This page follows a 72-residue minibinder against a MarR-family DNA-binding transcriptional regulator from Alphaproteobacteria.

Target sequence: MLATLFNTVPALVHDITRQVRYRFDARTRTIGVTRPQWRVLLVIARLDRPSQSEVAELLEVERITLCRMVDRLAEIGLVERRADPADRRVWRLHLTDKALPLIDRLSAIGEELESELLSVLTLEERDTLTDLLTRLRAGMASRDEDSAAADRNRAVA

Starting minibinder: SREEAAKAAIRLVEEASEEIKEEGAPEDIAADMLDIHAALLRALKRLGFPELYEYFLKYNLRFLDWYERRFQ

In silico complex, binder last:
Amino acid sequence: MLATLFNTVPALVHDITRQVRYRFDARTRTIGVTRPQWRVLLVIARLDRPSQSEVAELLEVERITLCRMVDRLAEIGLVERRADPADRRVWRLHLTDKALPLIDRLSAIGEELESELLSVLTLEERDTLTDLLTRLRAGMASRDEDSAAADRNRAVA
Amino acid sequence: SREEAAKAAIRLVEEASEEIKEEGAPEDIAADMLDIHAALLRALKRLGFPELYEYFLKYNLRFLDWYERRFQ
């Protein structure tokens, strides 16, 4: 039935993710950064001094588009580029002191939304949900590794 | 033809992007359009249409500039 198709686990996860993103966007409008800006900032915070290429790859945007986004963040004093000491052709992205309160506020918004999302669940249900989702994600990664190994074996043969 | 389909996709995305600008769509709709731009650029590169890729990349950067000024 079509109703069953739209209530599959992947469909439900997609709907929840979309609604969380929408609510996050609404709250971040009050802190003076756009979605491209806070996405870049959070990736830099998560990866700790990443290259521009690493950020572009994670965000799935073109390198030149990411470069433009970083130019704007640098213009407003939130990000600095510093040369990688091991390869001077590589720029590492550093958060400035001005960015730190913004990262804290973005993190707080994320925590608020997670609490609101999970409020319909008991603490035990929340732990179970996290375990189940983590196991699903790990299982997906294992299949990708197995496929890559099989492809390499066929190419060598 | 795949090239004709790519040109049609570019035209459609440009038209939708211009409507977003003209009608003053909410930030989340405009941000979703930026994600559509990124997906189209990846497709154009994968399909091997470098002139169409470069053409649309220039549009993407102009739309990003508009987006940042409008919602910052």
């Amino acid at each position: 039935m079509l109703a069953t198709l739209f209530n599959t686990v992947p469909a439900l996860v997609h709907d929840i993710t979309r609604q969380v993103r929408y609510r996050f966007d609404a709250r971040t409008r009050t802190i003076g950064v756009t979605r491209p800006q806070w996405r870049v900032l959070l990736v830099i915070a998560r990866l700790d001094r990443p290259s521009q290429s690493e950020v572009a790859e994670l965000l799935e945007v073109e390198r030149i588009t990411l470069c433009r986004m970083v130019d704007r963040l640098a213009e407003i004093g939130l990000v600095e580029r510093r040369a990688d000491p091991a390869d001077r052709r590589v720029w590492r992205l550093h958060l400035t002191d001005k960015a730190l309160p913004l990262i804290d506020r973005l993190s707080a918004i994320g925590e608020e939304l997670e609490s609101e999302l999970l409020s319909v669940l008991t603490l035990e249900e929340r732990d179970t949900l996290t375990d189940l989702l983590t196991r699903l994600r790990a299982g997906m990664a294992s299949r990708d590794e197995d496929s890559a190994a099989a492809d390499r074996n066929r190419a060598v043969a | 033809s795949r090239e004709e389909a790519a040109k049609a996709a570019i035209r459609l995305v440009e038209e939708a992007s211009e409507e977003i600008k003209e009608e003053g769509a909410p930030e989340d709709i405009a941000a979703d359009m930026l994600d559509i731009h990124a997906a189209l650029l990846r497709a154009l590169k994968r399909l091997g249409f470098p002139e169409l890729y470069e053409y649309f990349l220039k549009y993407n950067l102009r739309f990003l500039d508009w987006y940042e000024r409008r919602f910052q």

All structures and binding effects described here were computed; none was measured in an experiment.

The first candidate carried two replacements, L61A and E68I, both in the binder's helix 3. In the parent, L61 lay against the target's T65 and R68, while E68 rested on the target's R72. The predicted effect was strongly negative, and the parent was kept. The model settled on no reliable placement, so new contacts can't be read. One likely factor is that both positions lost something useful: bulk at 61, and a negative charge near an arginine at 68.

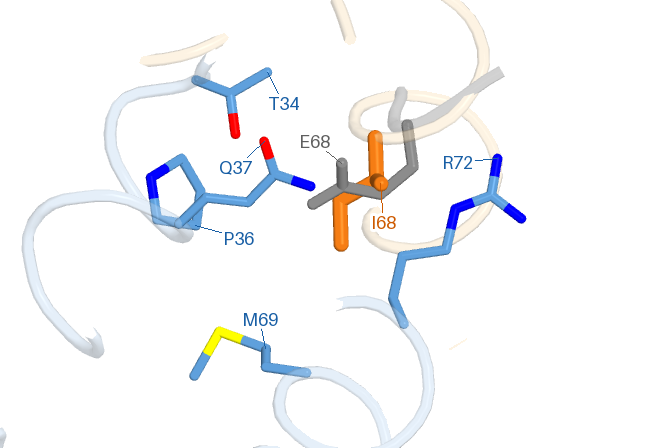
E68I beside the target's T34, P36, Q37, M69 and R72, with the old side chain gray, the new one orange and the target's residues blue. Here and below, any dashes link polar atoms that lie close in one sampled model; the discussion ignores those that don't recur across predictions.

The next candidate combined D35Q, in the binder's helix 2, with L61D. D35 had formed salt bridges with the target's R35 and R39, and L61 had covered T65 and R68. Predicted affinity fell sharply, so the parent stayed. Again no dependable pose emerged. Glutamine has no charge to offer the two arginines, and aspartate is smaller and far more polar than leucine; either change could have contributed.

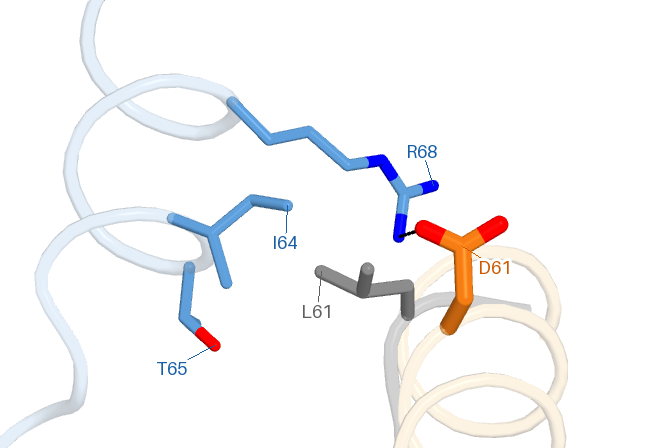
L61D beside the target's I64, T65 and R68.

A31V and R42E came next, both in helix 2 of the binder. A31 had sat against the target's R35, and the side chain of R42 had hydrogen-bonded to the backbone of the target's E60. The predicted effect was negative by a wide margin, and the parent was unchanged. The modelled complex was too uncertain to show what replaced those contacts. R42E probably hurt by bringing a negative charge toward the target's E60 and E62, though the larger V31 can't be cleared.

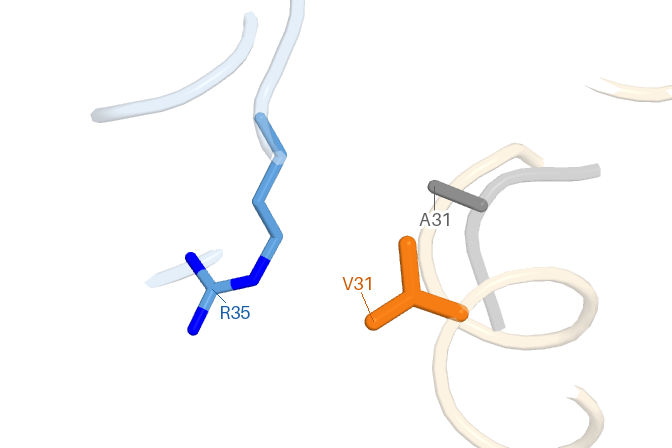
A31V beside the target's R35.

Another candidate paired E14Q, in helix 1, with A31S. E14 had no lasting contact with the target; A31 touched the target's R35. Predicted affinity was essentially unchanged, and the parent was retained. Q14 also stayed clear of the target, while S31 hydrogen-bonded to R35. Two salt bridges disappeared, from the binder's E27 to the target's R29 and from D32 to R35. The new polar contact may simply have offset those losses.

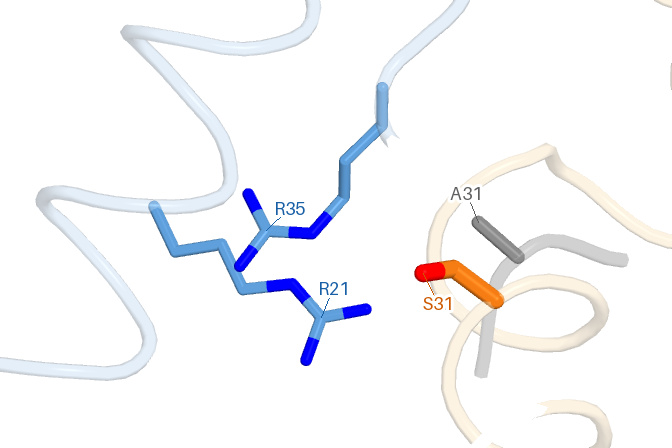
A31S beside the target's R21 and R35.

L57M was tested alone. L57, in helix 3 of the binder, had packed against the target's I64. The predicted effect was positive, and this candidate became the parent. M57 kept I64 and also reached the target's E62, although the binder's L61 lost its contact with T65. Methionine's longer, flexible side chain probably helped it cover both residues.

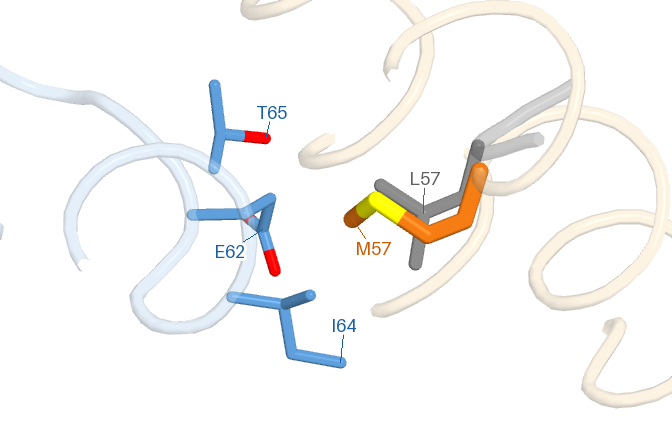
L57M beside the target's E62, I64 and T65.

The following candidate also had one replacement, Y53K. Y53, in the binder's helix 3, both hydrogen-bonded to the target's E62 and lay against it. Predicted affinity dropped steeply, leaving the parent in place. No trustworthy pose was found for K53. Lysine's positive charge might have been expected to suit E62, so charge alone does not account for the result; the loss of the aromatic ring is a plausible cause.

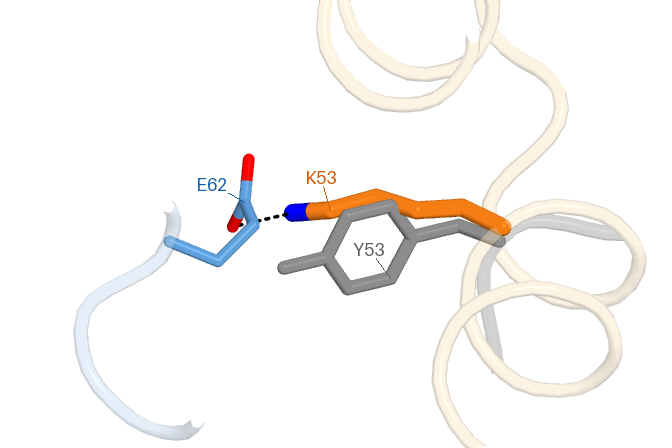
Y53K beside the target's E62.

A38V and L61V were then made together. A38, in helix 2, touched the target's V61, and the binder's L61 covered the target's I64 and R68. The predicted effect was strongly negative, and the parent was carried on. The model gave no clear interface to inspect. Valine is larger than alanine but smaller than leucine, so crowding at 38 and lost coverage at 61 are both possible.

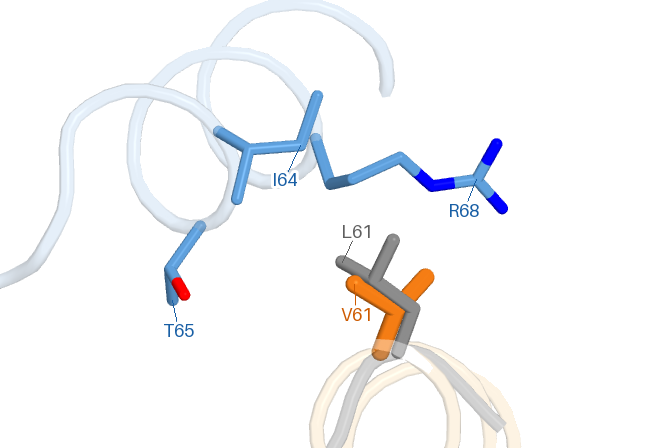
L61V beside the target's I64, T65 and R68.

Position 53 was revisited with Y53G, again on its own. The parent's tyrosine still held the target's E62 through a hydrogen bond and packing. Predicted affinity fell, clearly but not drastically, and the parent remained. G53 made no lasting contact with the target. Glycine has no side chain to take over either of the tyrosine's roles, which probably explains the loss.

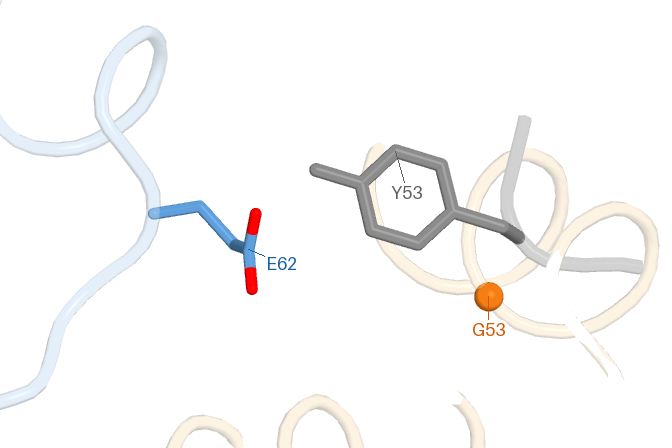
Y53G beside the target's E62.

The next pair was D28E and E68D, which exchanged one acidic residue for another at each site. D28, in helix 2, had made only light contact with the target's Y22, R29 and R35; E68 had rested on R72. The predicted effect was positive, and the candidate replaced the parent. E28 now packed against Y22, while D68 only grazed T34, Q37 and R72. A31's backbone hydrogen bond to the target's R35 and D32's salt bridge with it were lost. Glutamate's extra length may have helped at 28, but the pair doesn't isolate it.

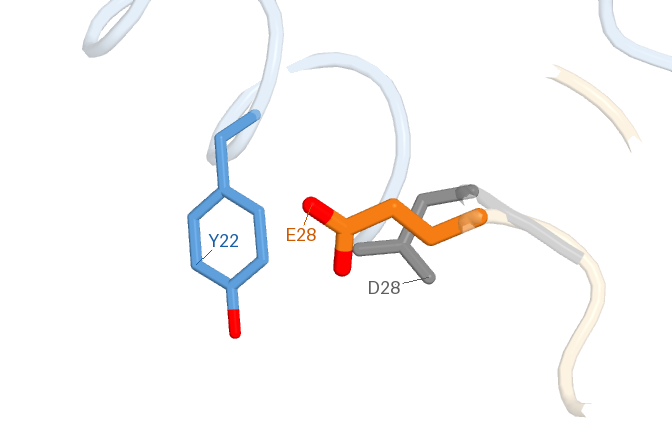
D28E beside the target's Y22.

D35E and L61A were combined in the following candidate. D35 held a salt bridge with the target's R35, and L61 lay against I64 and R68. Predicted affinity fell steeply, and the parent was kept. No pose was firm enough to interpret. E35 retained the negative charge, so lost charge can't be the explanation there; the smaller A61 is a likely contributor, but D35E was not tested separately.

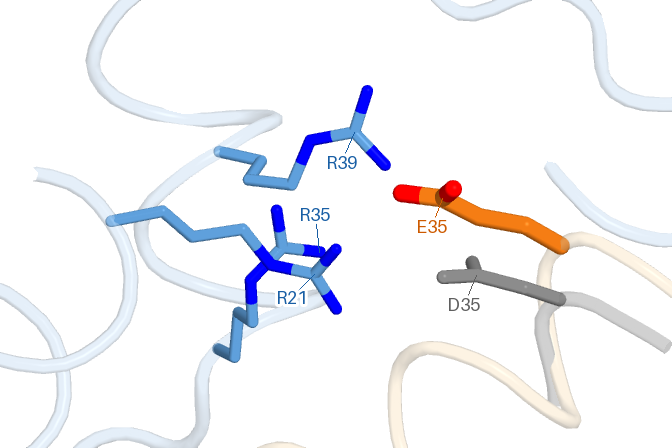
D35E beside the target's R21, R35 and R39.

E27Q and Y53L followed. The side chain of E27, in helix 2, had hydrogen-bonded to the backbone of the target's R35, and Y53 had engaged E62. The predicted effect was negative and large, so the parent was unchanged. The interface could not be modelled with confidence. Leucine is greasy but cannot form the tyrosine's side-chain hydrogen bond, which may be part of the answer; E27Q also removed a charge.

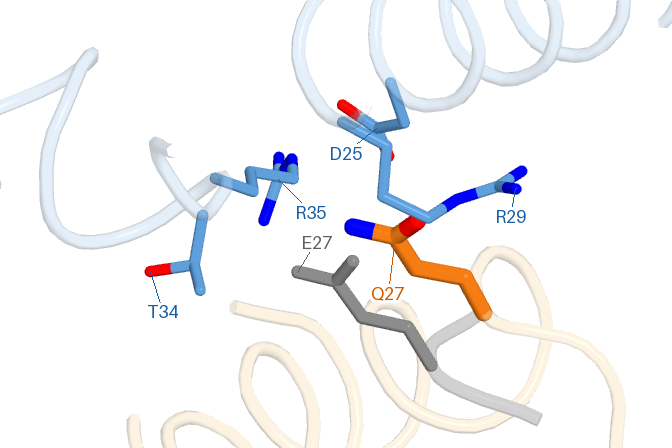
E27Q beside the target's D25, R29, T34 and R35.

Another candidate joined L61D to Y67S. L61 had packed on the target's I64 and R68, and Y67, also in helix 3, on T34 and P36. Predicted affinity collapsed, and the parent was retained. There was no settled arrangement from which to read contacts. Both replacements exchanged a large side chain for a small polar one, probably at the expense of nonpolar coverage.

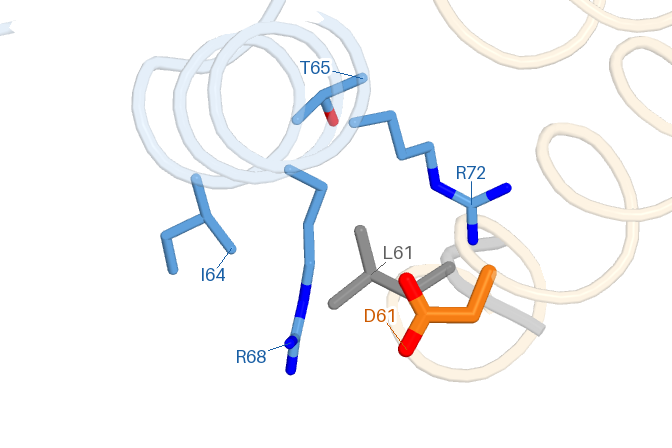
L61D beside the target's I64, T65, R68 and R72.

L34I and L61V were the next replacements. L34, in helix 2, only brushed the target's P36, whereas L61 covered I64 and R68. The predicted effect was strongly negative, and the parent stayed. Contacts for I34 and V61 could not be assigned reliably. Valine's smaller size at 61 is a reasonable suspect, given how little L34 was touching, but the pair leaves this open.

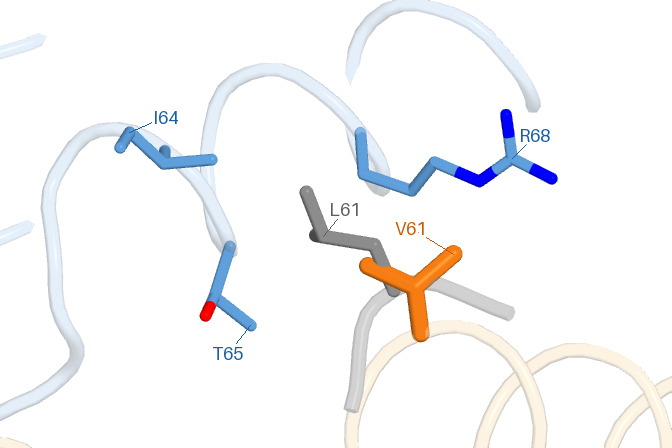
L61V beside the target's I64, T65 and R68.

L34F was then paired with R69N. The parent's L34 had its slight contact with the target's P36, and R69, in helix 3, had no stable one. Predicted affinity rose, and the candidate became the parent. F34 packed against P36, T65 and M69, while N69 hydrogen-bonded to R72. The binder's D32 regained a salt bridge with the target's R35, and D68 hydrogen-bonded to Q37 and rested on R72. Phenylalanine's broad aromatic ring probably suited the nonpolar surface, though R69N may have shared in the gain.

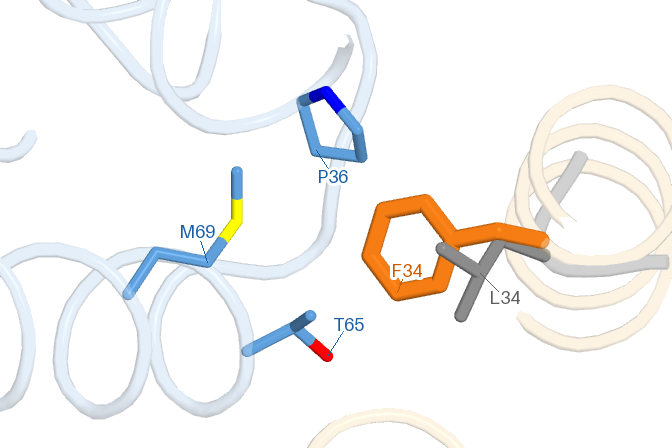
L34F beside the target's P36, T65 and M69.

E19R, in helix 1, and N60H, in helix 3, were introduced together. E19 was away from the target, and N60 hydrogen-bonded to the target's T65. The predicted effect was positive, and this candidate became the parent. R19 still made no lasting contact; H60 kept the hydrogen bond and also packed on T65. F34 gained V61 and R42 packed on E60, while the binder's A31, D32 and D35 lost contacts with the target's R35. Histidine's larger ring plausibly helped, but E19R can't be excluded as a contributor.

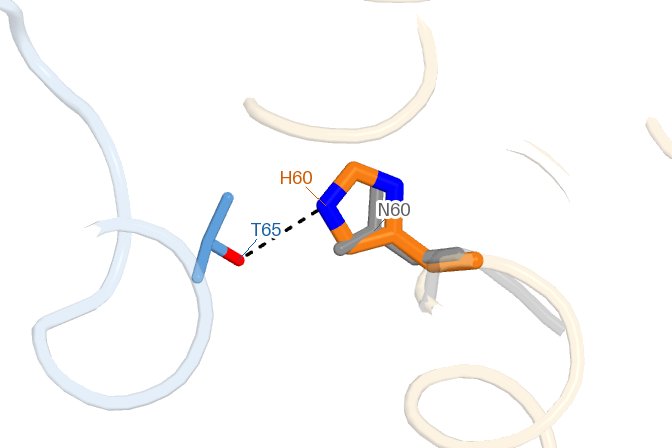
N60H beside the target's T65.

The next candidate carried E28D and F34L. E28 lightly touched the target's R21 and Y22, and F34 packed on P36, V61, T65 and M69. Predicted affinity fell, and the parent was kept. D28 only skimmed R21, L34 retained a faint contact with P36, and R42 no longer packed on E60. The loss of phenylalanine's wide coverage is the likeliest reason, with E28D a possible accomplice.

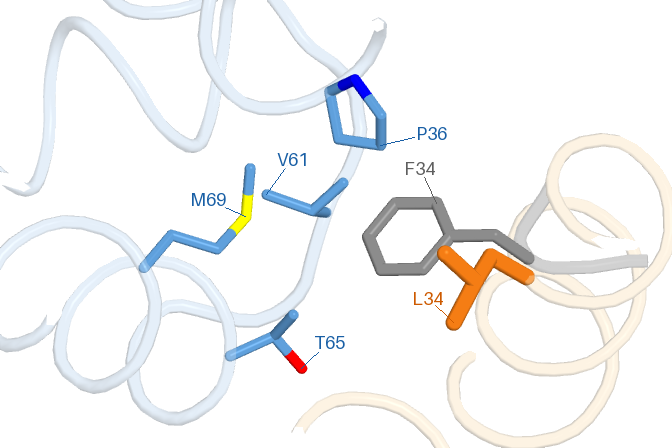
F34L beside the target's P36, V61, T65 and M69.

E27V and F34I were tried next. E27's side chain held the backbone of the target's R35, and F34 covered the same four residues as before. The predicted effect was strongly negative, so the parent remained. V27 lay against R29, and I34 just touched P36. The binder's A31 and D32 regained contacts with the target's R35, and D35 a salt bridge with R39, yet these did not compensate. Losing the aromatic ring and E27's hydrogen bond together may explain it.

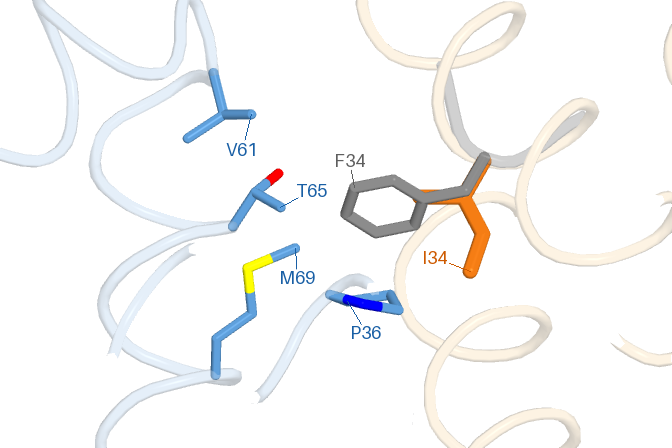
F34I beside the target's P36, V61, T65 and M69.

D65W was made alone. D65, in helix 3 of the binder, formed a salt bridge with the target's R68. Predicted affinity fell sharply, and the parent was not replaced. W65 had no dependable pose. Tryptophan is bulky and uncharged, so it could not keep the salt bridge, and it may also have crowded the site.

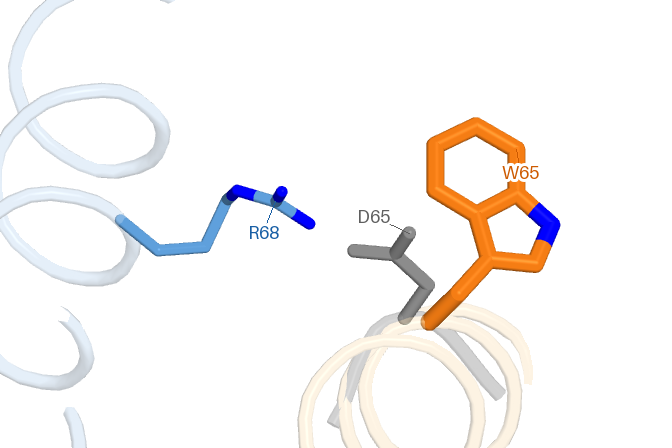
D65W, laid onto the earlier design's pose, beside the target's R68.

The best design overall was therefore the candidate with E19R and N60H, which also carried L57M, D28E, E68D, L34F and R69N. Its predicted improvement over the starting minibinder was large, and its modelled interface was confident.

Best design: SREEAAKAAIRLVEEASERIKEEGAPEEIAADMFDIHAALLRALKRLGFPELYEYFMKYHLRFLDWYDNRFQ

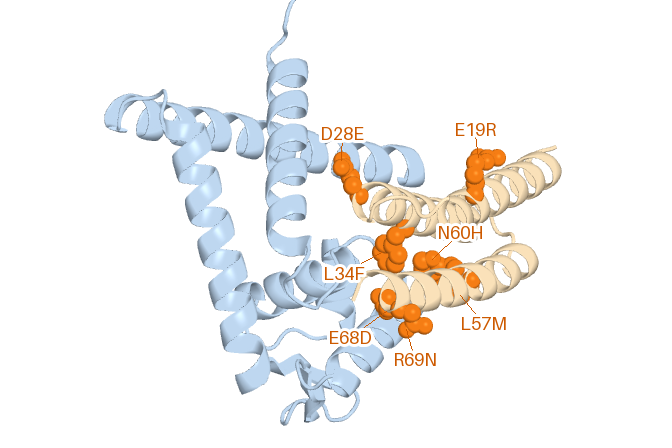
The whole final complex, with the target pale blue, the binder pale orange and the side chains that differ from the start shown as orange spheres.

For this target, the predictions favor a nonpolar center edged with well-placed polar and charged groups. At binder position 34, they favor phenylalanine, which spread over the target's P36, V61, T65 and M69; leucine and isoleucine touched far less, though every test there came with a second replacement. Position 57 favors methionine, the one gain isolated to a single replacement. Position 61 appears to need leucine: alanine, aspartate and valine all appeared in candidates with large predicted losses, but never alone.

Position 53 favors tyrosine, which can both pack on and hydrogen-bond to the target's E62. Lysine and glycine each failed to replace it in single tests, and leucine fared badly in a pair. Histidine at 60 looks useful against T65, and Y67 against T34 and P36, with less certainty because each was tested in company.

Among the charged positions, D65 has the clearest support, as its loss was tested alone. An acidic residue at 27 and arginine at 42 also seem worth keeping, while K45 paired with the target's E62 throughout the best design's lineage but was never varied. Salt bridges to the target's R35 came and went even as predictions improved, so they look less decisive than the nonpolar center. What to avoid is shrinking the side chains at 34, 53 or 61, putting negative charge at 42 near the target's E60 and E62, or giving up the acid that faces R68.